Student: The target is a cupin domain protein: MDTIQEKILPKLLLLDKKDQHKVLRVTGEAGMSMPEHISTKEAVVIIQEGEATFEIDHKNYNLKKDDVFIIPAGAKHKLDIQSNFQAVVIMDIDSQIEFIN
The starting nanobody is: EVQLVESGGGLVQPGGSLRLSCAASGRAVSDIHMAWYRQAPGKGRELVAGISDIDVIYYADSVKGRFTISRDNAKNTLYLQMNSLRPEDTAVYYCVADEDESGGGIDLAPIRYDYWGQGTLVTVSS

Computed backbone of the complex, before any changes:
């Protein structure tokens, strides 16, 4: 069993879940990265604290506190955290997060 | 208390497909962490695929692109669709669950699973 991977990954926390939506919080520290992934349905991202660079379909977006962004369904994206970061993510109850290699 | 009953195992030729089912009771499958583990003869248990209570999905490298984990909330059932089966996929497959309500990190491998089904045997042989 190799232990080569450091635990430098952001956390995903379920904040609430109702009939049609689930709401997550993403938290992380500067230098953390969320690997390339998709959500199977649209995801609304609201930055509460800090800054992060989102790469979506090879374009970079620097998002910071109070920015709101919608990630299209199926769009491959990744996240690089620039400063202590919190964001709220609102998703359809049936949406899934799938990581890509 | 979560109860898990697997089905769908059997004998299949290399390249074939099987769909495993795991009927759950006690909790909604959408509200808990669930996964499939397997244990080949003479080997330890291996996490195959997982789905968190927030629908983060994980696959072991050995099954990526061939296996698909999914849930049917109306039937309270977890599935593992296994395609392009190989002899090395031969194992007893276990449905597992953990009741922790938080989504945890994006790495499902460290999650401990407190509830285990009795297993269903998959044999891939010519």
């Amino acid at each position: 069993m190799d232990t080569i991977q450091e635990k430098i990954l952001p956390k995903l926390l379920l904040l609430d879940k109702k009939d049609q939506h689930k709401v997550l919080r993403v938290t992380g520290e500067a230098g953390m990265s969320m690997p390339e992934h998709i959500s199977t349905k649209e995801a609304v991202v609201i930055i509460q604290e800090g800054e992060a660079t989102f790469e979506i379909d090879h374009k970079n977006y620097n998002l910071k506190k109070d920015d709101v962004f919608i990630i299209p369904a199926g769009a491959k994206h990744k996240l690089d955290i620039q400063s202590n970061f919190q964001a709220v993510v609102i998703m359809d109850i049936d949406s899934q997060i799938e990581f890509i290699n | 208390e979560v109860q898990l009953v697997e089905s769908g195992g059997g004998l299949v030729q290399p390249g074939g497909s099987l769909r495993l089912s795991c009927a759950a009771s006690g909790r909604a499958v959408s509200d808990i962490h669930m996964a499939w583990y397997r244990q080949a003869p003479g080997k330890g248990r291996e996490l195959v695929a997982g789905i968190s209570d927030i629908d983060v999905i994980y696959y072991a490298d050995s099954v990526k692109g061939r296996f698909t984990i999914s849930r049917d909330n109306a039937k309270n059932t977890l599935y593992l669709q296994m395609n392009s089966l190989r002899p090395e996929d031969t194992a007893v497959y276990y449905c597992v669950a953990d009741e922790d309500e938080s989504g945890g990190g994006i790495d499902l491998a460290p999650i401990r699973y407190d509830y285990w089904g009795q297993g269903t045997l998959v044999t891939v042989s010519s």
All structures and binding effects here are computed, and none has been checked by experiment.

Numbering each chain sequentially, the first round makes I54L and G105L. In CDR2, Ile54 rests against target Leu12, Leu14 and Leu24, while Gly105 in CDR3 grazes target Pro10, Lys11 and Leu12. What happens?

Tutor: Computed binding goes down, so the start remains our template, the best design so far. The variant has no reliable pose, and neither replacement can be blamed separately.

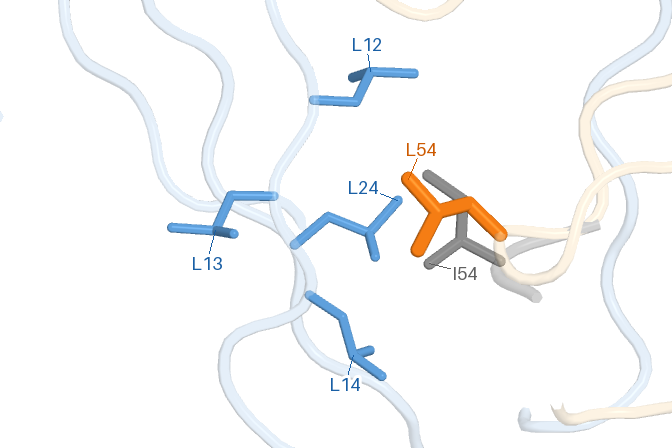
I54L is shown near target Leu12, Leu14 and Leu24, with the old side chain gray, the new one orange and target residues blue. Each close-up shows one of several predicted models, with close polar atoms joined by dashes; the discussion ignores those that don't recur across predictions.

Student: What about D53Q with V56F in CDR2? Asp53 makes a backbone hydrogen bond to target Lys17, and Val56 lies against target Ile97 and Phe99.

Tutor: The pair is predicted to be harmful. Its placement is uncertain, so crowding by the larger phenylalanine is only a guess.

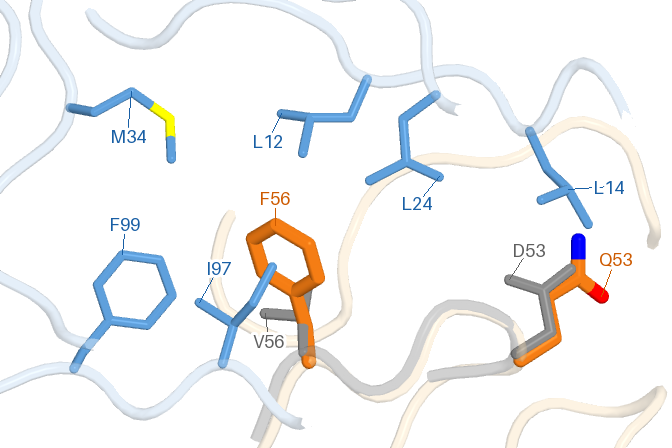
V56F and D53Q appear with target Leu12, Met34, Ile97 and Phe99.

Student: E101T changes a CDR3 glutamate with no consistent target contact. Does it matter?

Tutor: Computed binding goes up, and this becomes the template. Thr101 has no consistent partner either, so contacts don't explain the gain.

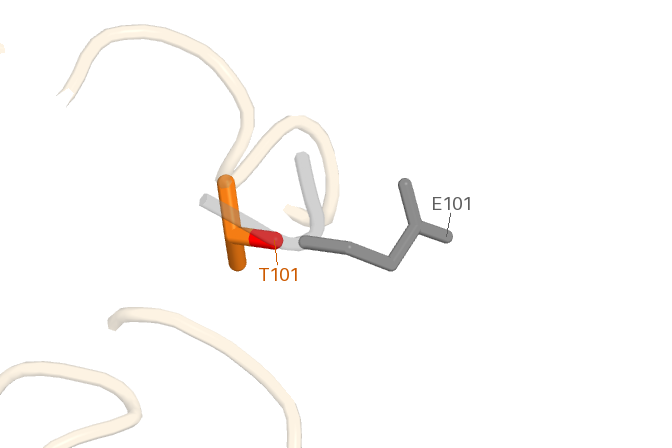
E101T is shown with no target residue close enough to draw.

Student: Next come S30T and G105Y. The backbone of Ser30, in CDR1, hydrogen-bonds to target Lys17, and Gly105 skims target Pro10, Lys11 and Leu12.

Tutor: Together they are predicted to be helpful, and both join the template. Thr30 keeps the bond, while Tyr105 finds no lasting contact. A backbone hydrogen bond between binder Gly104 and target Leu12, present at the start, is regained. That may contribute, but neither replacement earns separate credit.

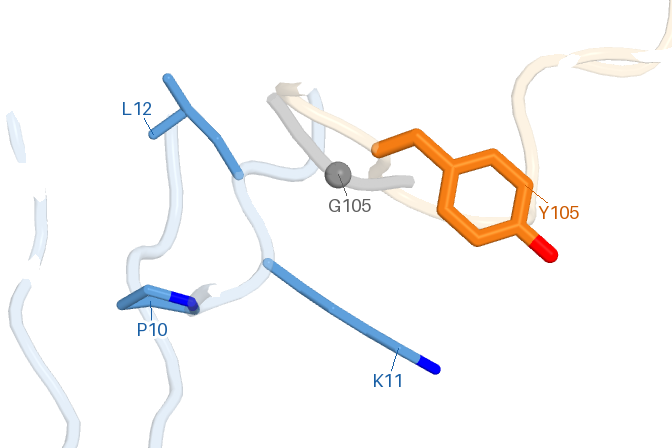
G105Y is drawn beside target Pro10, Lys11 and Leu12.

Student: And I54L with G103E? Ile54 meets its three target leucines and now makes a backbone hydrogen bond to target Lys22. Gly103, in CDR3, brushes target Lys11 and Leu13.

Tutor: Computed binding goes down sharply. Leu54 keeps target Leu12 and Leu14 but loses Leu24 and Lys22. Glu103 forms a salt bridge with target Lys11, and binder Ile57 and Lys64 reach target Glu98 and Asn101, respectively. Leucine's different branching may fit the patch poorly, though this pair cannot isolate that.

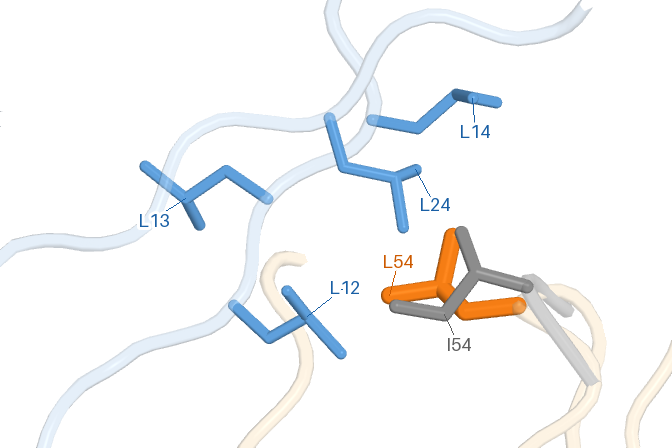
I54L appears among target Leu12, Leu13, Leu14 and Leu24.

Student: How about D55T and G104S? Asp55 in CDR2 forms a salt bridge with target Lys22, leans on Gln96 and pairs backbones with Ile97. Binder Gly104 has its backbone bond to target Leu12.

Tutor: This round is predicted to be very harmful. No dependable pose emerges, but threonine lacks the charge that complements the lysine, and serine may restrict the loop.

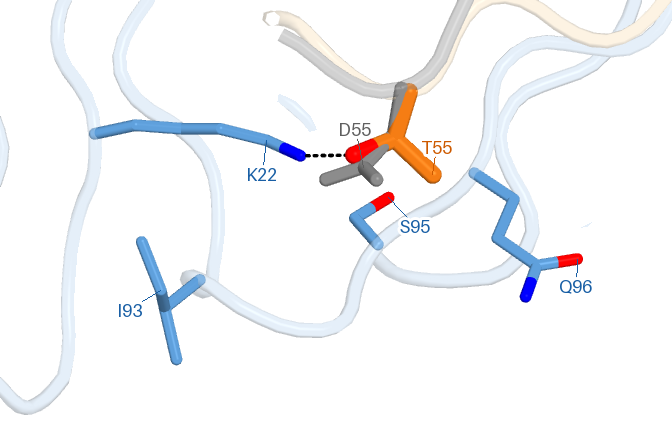
D55T is shown with target Lys22, Ile93, Ser95 and Gln96.

Student: S102M comes alone. Ser102, in CDR3, only just reaches target Leu13.

Tutor: Computed binding goes down a long way. Met102 holds no steady contact, so the interface offers little explanation. Perhaps the loop's shape depends on a small polar residue here.

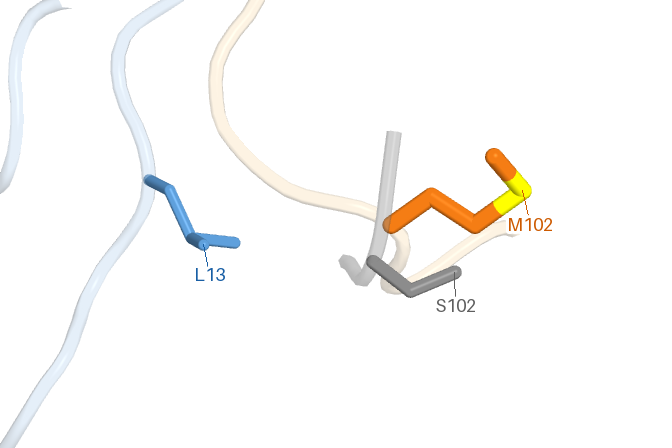
S102M is drawn near target Leu13.

Student: Then I57W and I106R? In CDR2, Ile57 touches target Gln96 and shares a backbone hydrogen bond with Ile97. In CDR3, Ile106 nestles among target Leu9, Leu12, Met34 and Phe99.

Tutor: They are predicted to be strongly harmful. The pose is unresolved. Arginine would bring charge into a hydrophobic cluster, a plausible cost, although tryptophan's bulk could also matter.

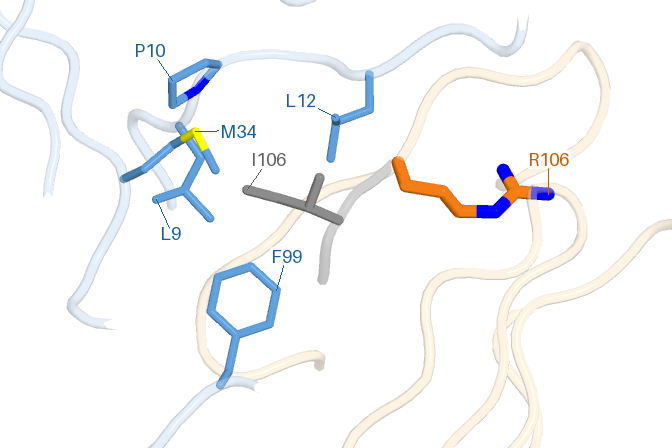
I106R appears with target Leu9, Leu12, Met34 and Phe99.

Student: What does G104L do, given Gly104's backbone bond to target Leu12?

Tutor: It sends computed binding down. Leu104 lies against target Leu12 and Leu13, but the hydrogen bond is gone. The added packing apparently cannot make up for it.

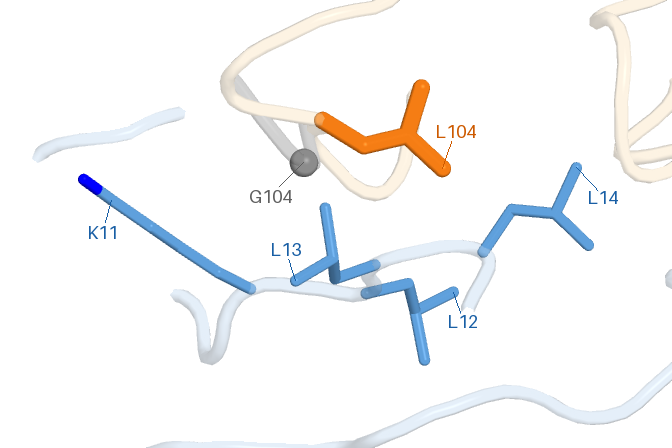
G104L is shown beside target Lys11, Leu12, Leu13 and Leu14.

Student: Suppose G103I and G104K come together, replacing the glycine that grazes target Lys11 and Leu13 and the one bonded to target Leu12.

Tutor: That is predicted to be harmful. Ile103 has no stable partner, and Lys104 touches target Leu12 without the bond, although binder Asp53 regains its backbone bond to target Lys17. The loop may need glycine's flexibility to pair with the target strand.

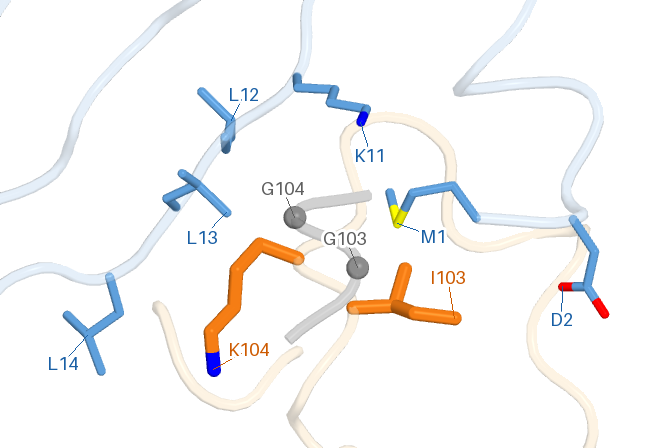
G104K and G103I are drawn with target Lys11, Leu12, Leu13 and Leu14.

Student: And S102I, at the serine that lightly touches target Leu13?

Tutor: Computed binding goes down steeply. Ile102 makes no persistent contact, and binder Asp53 again picks up target Lys17. Neither explains the loss, but as with methionine, a larger hydrophobic residue may disturb the loop.

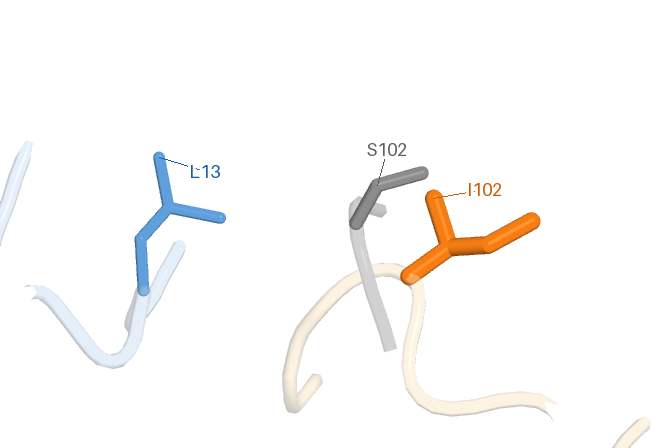
S102I appears next to target Leu13.

Student: What if I54L accompanies S102I? Ile54 contacts target Leu12, Leu14, Leu24 and Lys22, and Ser102 skims target Leu13.

Tutor: The combination is predicted to be very harmful, and it cannot be placed reliably. S102I is already costly alone, so we learn little about Leu54.

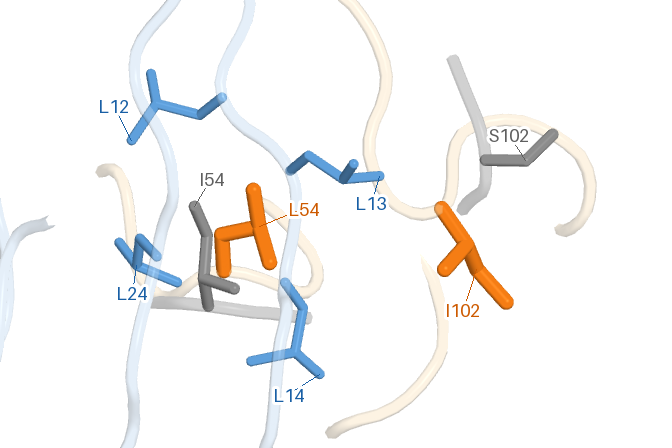
I54L and S102I are shown with target Leu12, Leu13, Leu14 and Leu24.

Student: Next are D31E and G104A. Asp31 in CDR1 has a salt bridge with target Lys17, and Gly104 bonds to the target's Leu12 backbone.

Tutor: Computed binding goes down. Glu31 loses the bridge despite keeping the charge, and binder Arg71 now lies near the similarly charged target Lys17. Ala104 touches target Leu12 without the hydrogen bond. Either replacement could be responsible.

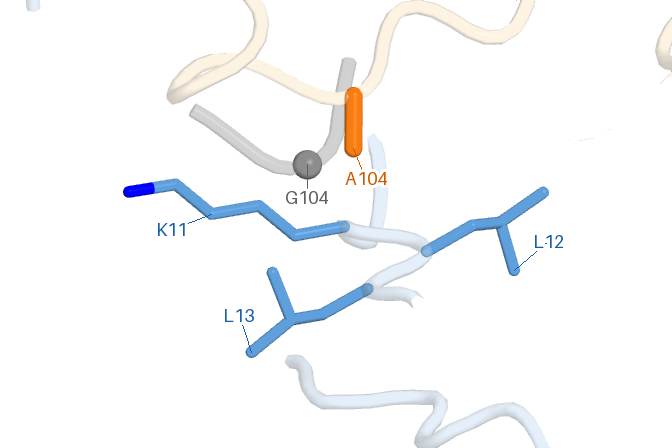
G104A is drawn beside target Lys11, Leu12 and Leu13.

Student: How does I54P fare, where isoleucine covers the three target leucines and bonds through its backbone to target Lys22?

Tutor: It is predicted to be severely harmful. There is no trustworthy pose, but proline probably covers less of the patch and constrains the CDR2 backbone.

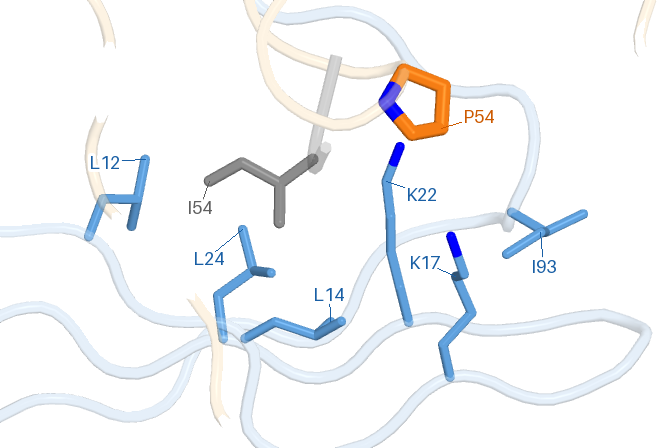
I54P is laid onto the template's pose, near target Leu12, Leu14, Lys22 and Leu24.

Student: And G104P, at the glycine paired with target Leu12?

Tutor: Here computed binding goes down. Pro104 hardly reaches that leucine, though binder Ile106 adds contact with target Pro10. Every replacement at 104 with a reliable pose loses the backbone bond, suggesting that its geometry favors glycine.

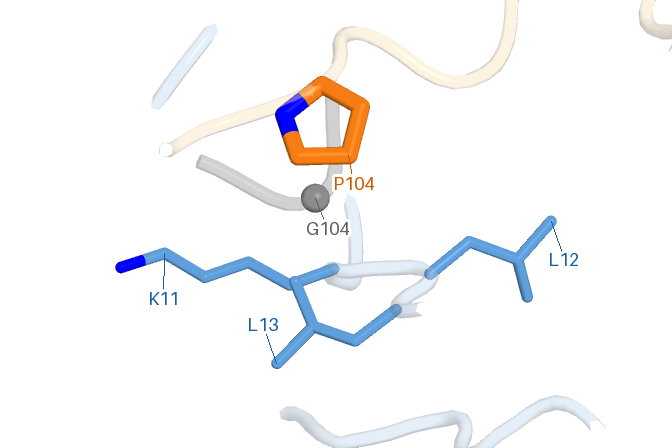
G104P appears with target Lys11, Leu12 and Leu13.

Student: What about G103E with P110L, both in CDR3? Gly103 brushes target Lys11 and Leu13, while Pro110 has no regular target contact.

Tutor: The pair is predicted to be helpful and enters the template. Glu103 sits near target Glu6, a like charge, and Leu110 just grazes target Gln5. These contacts don't explain the gain. Removing proline might let the loop settle differently, but neither replacement appears alone.

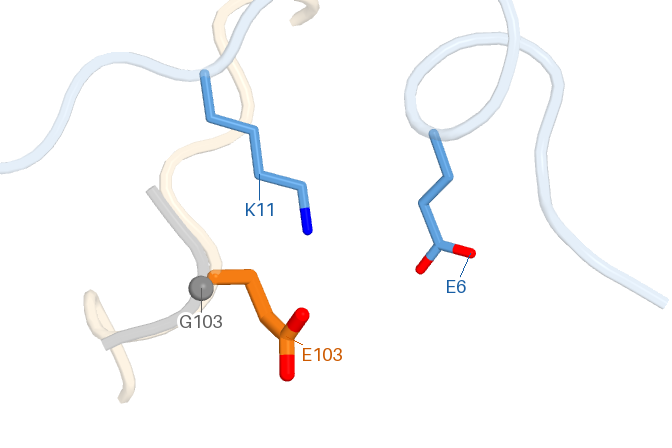
G103E is shown near target Glu6 and Lys11.

Student: Which design ranks highest overall?

Tutor: The one carrying S30T, E101T, G103E, G105Y and P110L: EVQLVESGGGLVQPGGSLRLSCAASGRAVTDIHMAWYRQAPGKGRELVAGISDIDVIYYADSVKGRFTISRDNAKNTLYLQMNSLRPEDTAVYYCVADEDTSEGYIDLALIRYDYWGQGTLVTVSS
Its computed binding is far above the start's, and its interface is modeled with moderate confidence.

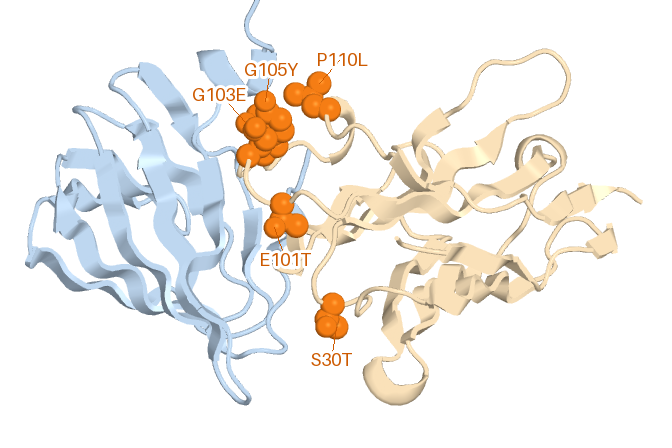
The whole final complex shows the target in pale blue and the binder in pale orange, with side chains that differ from the start as orange spheres.

Student: So what does this target want from a binder?

Tutor: The predictions favor hydrophobic side chains on its nonpolar patches: Ile54 on target Leu12, Leu14 and Leu24, Val56 on target Ile97 and Phe99, and Ile106 among target Leu9, Leu12, Met34 and Phe99. In the final model, Tyr105 also lies against target Gln5, Glu6 and Lys11.

They also favor backbone pairing with the target's strands, from Asp55 and Ile57 to target Ile97 and from Gly104 to target Leu12. Binder Asp31 and Asp55 supply negative charges for target Lys17 and Lys22, respectively, and Thr30 adds a backbone bond to that same Lys17.

They disfavor proline at binder position 54, bulky hydrophobic residues at 102 and giving up glycine at 104. Leucine at 54, losing the charge at 55, large aromatics at 56 or 57 and arginine at 106 also look unfavorable, though that evidence comes only from paired replacements.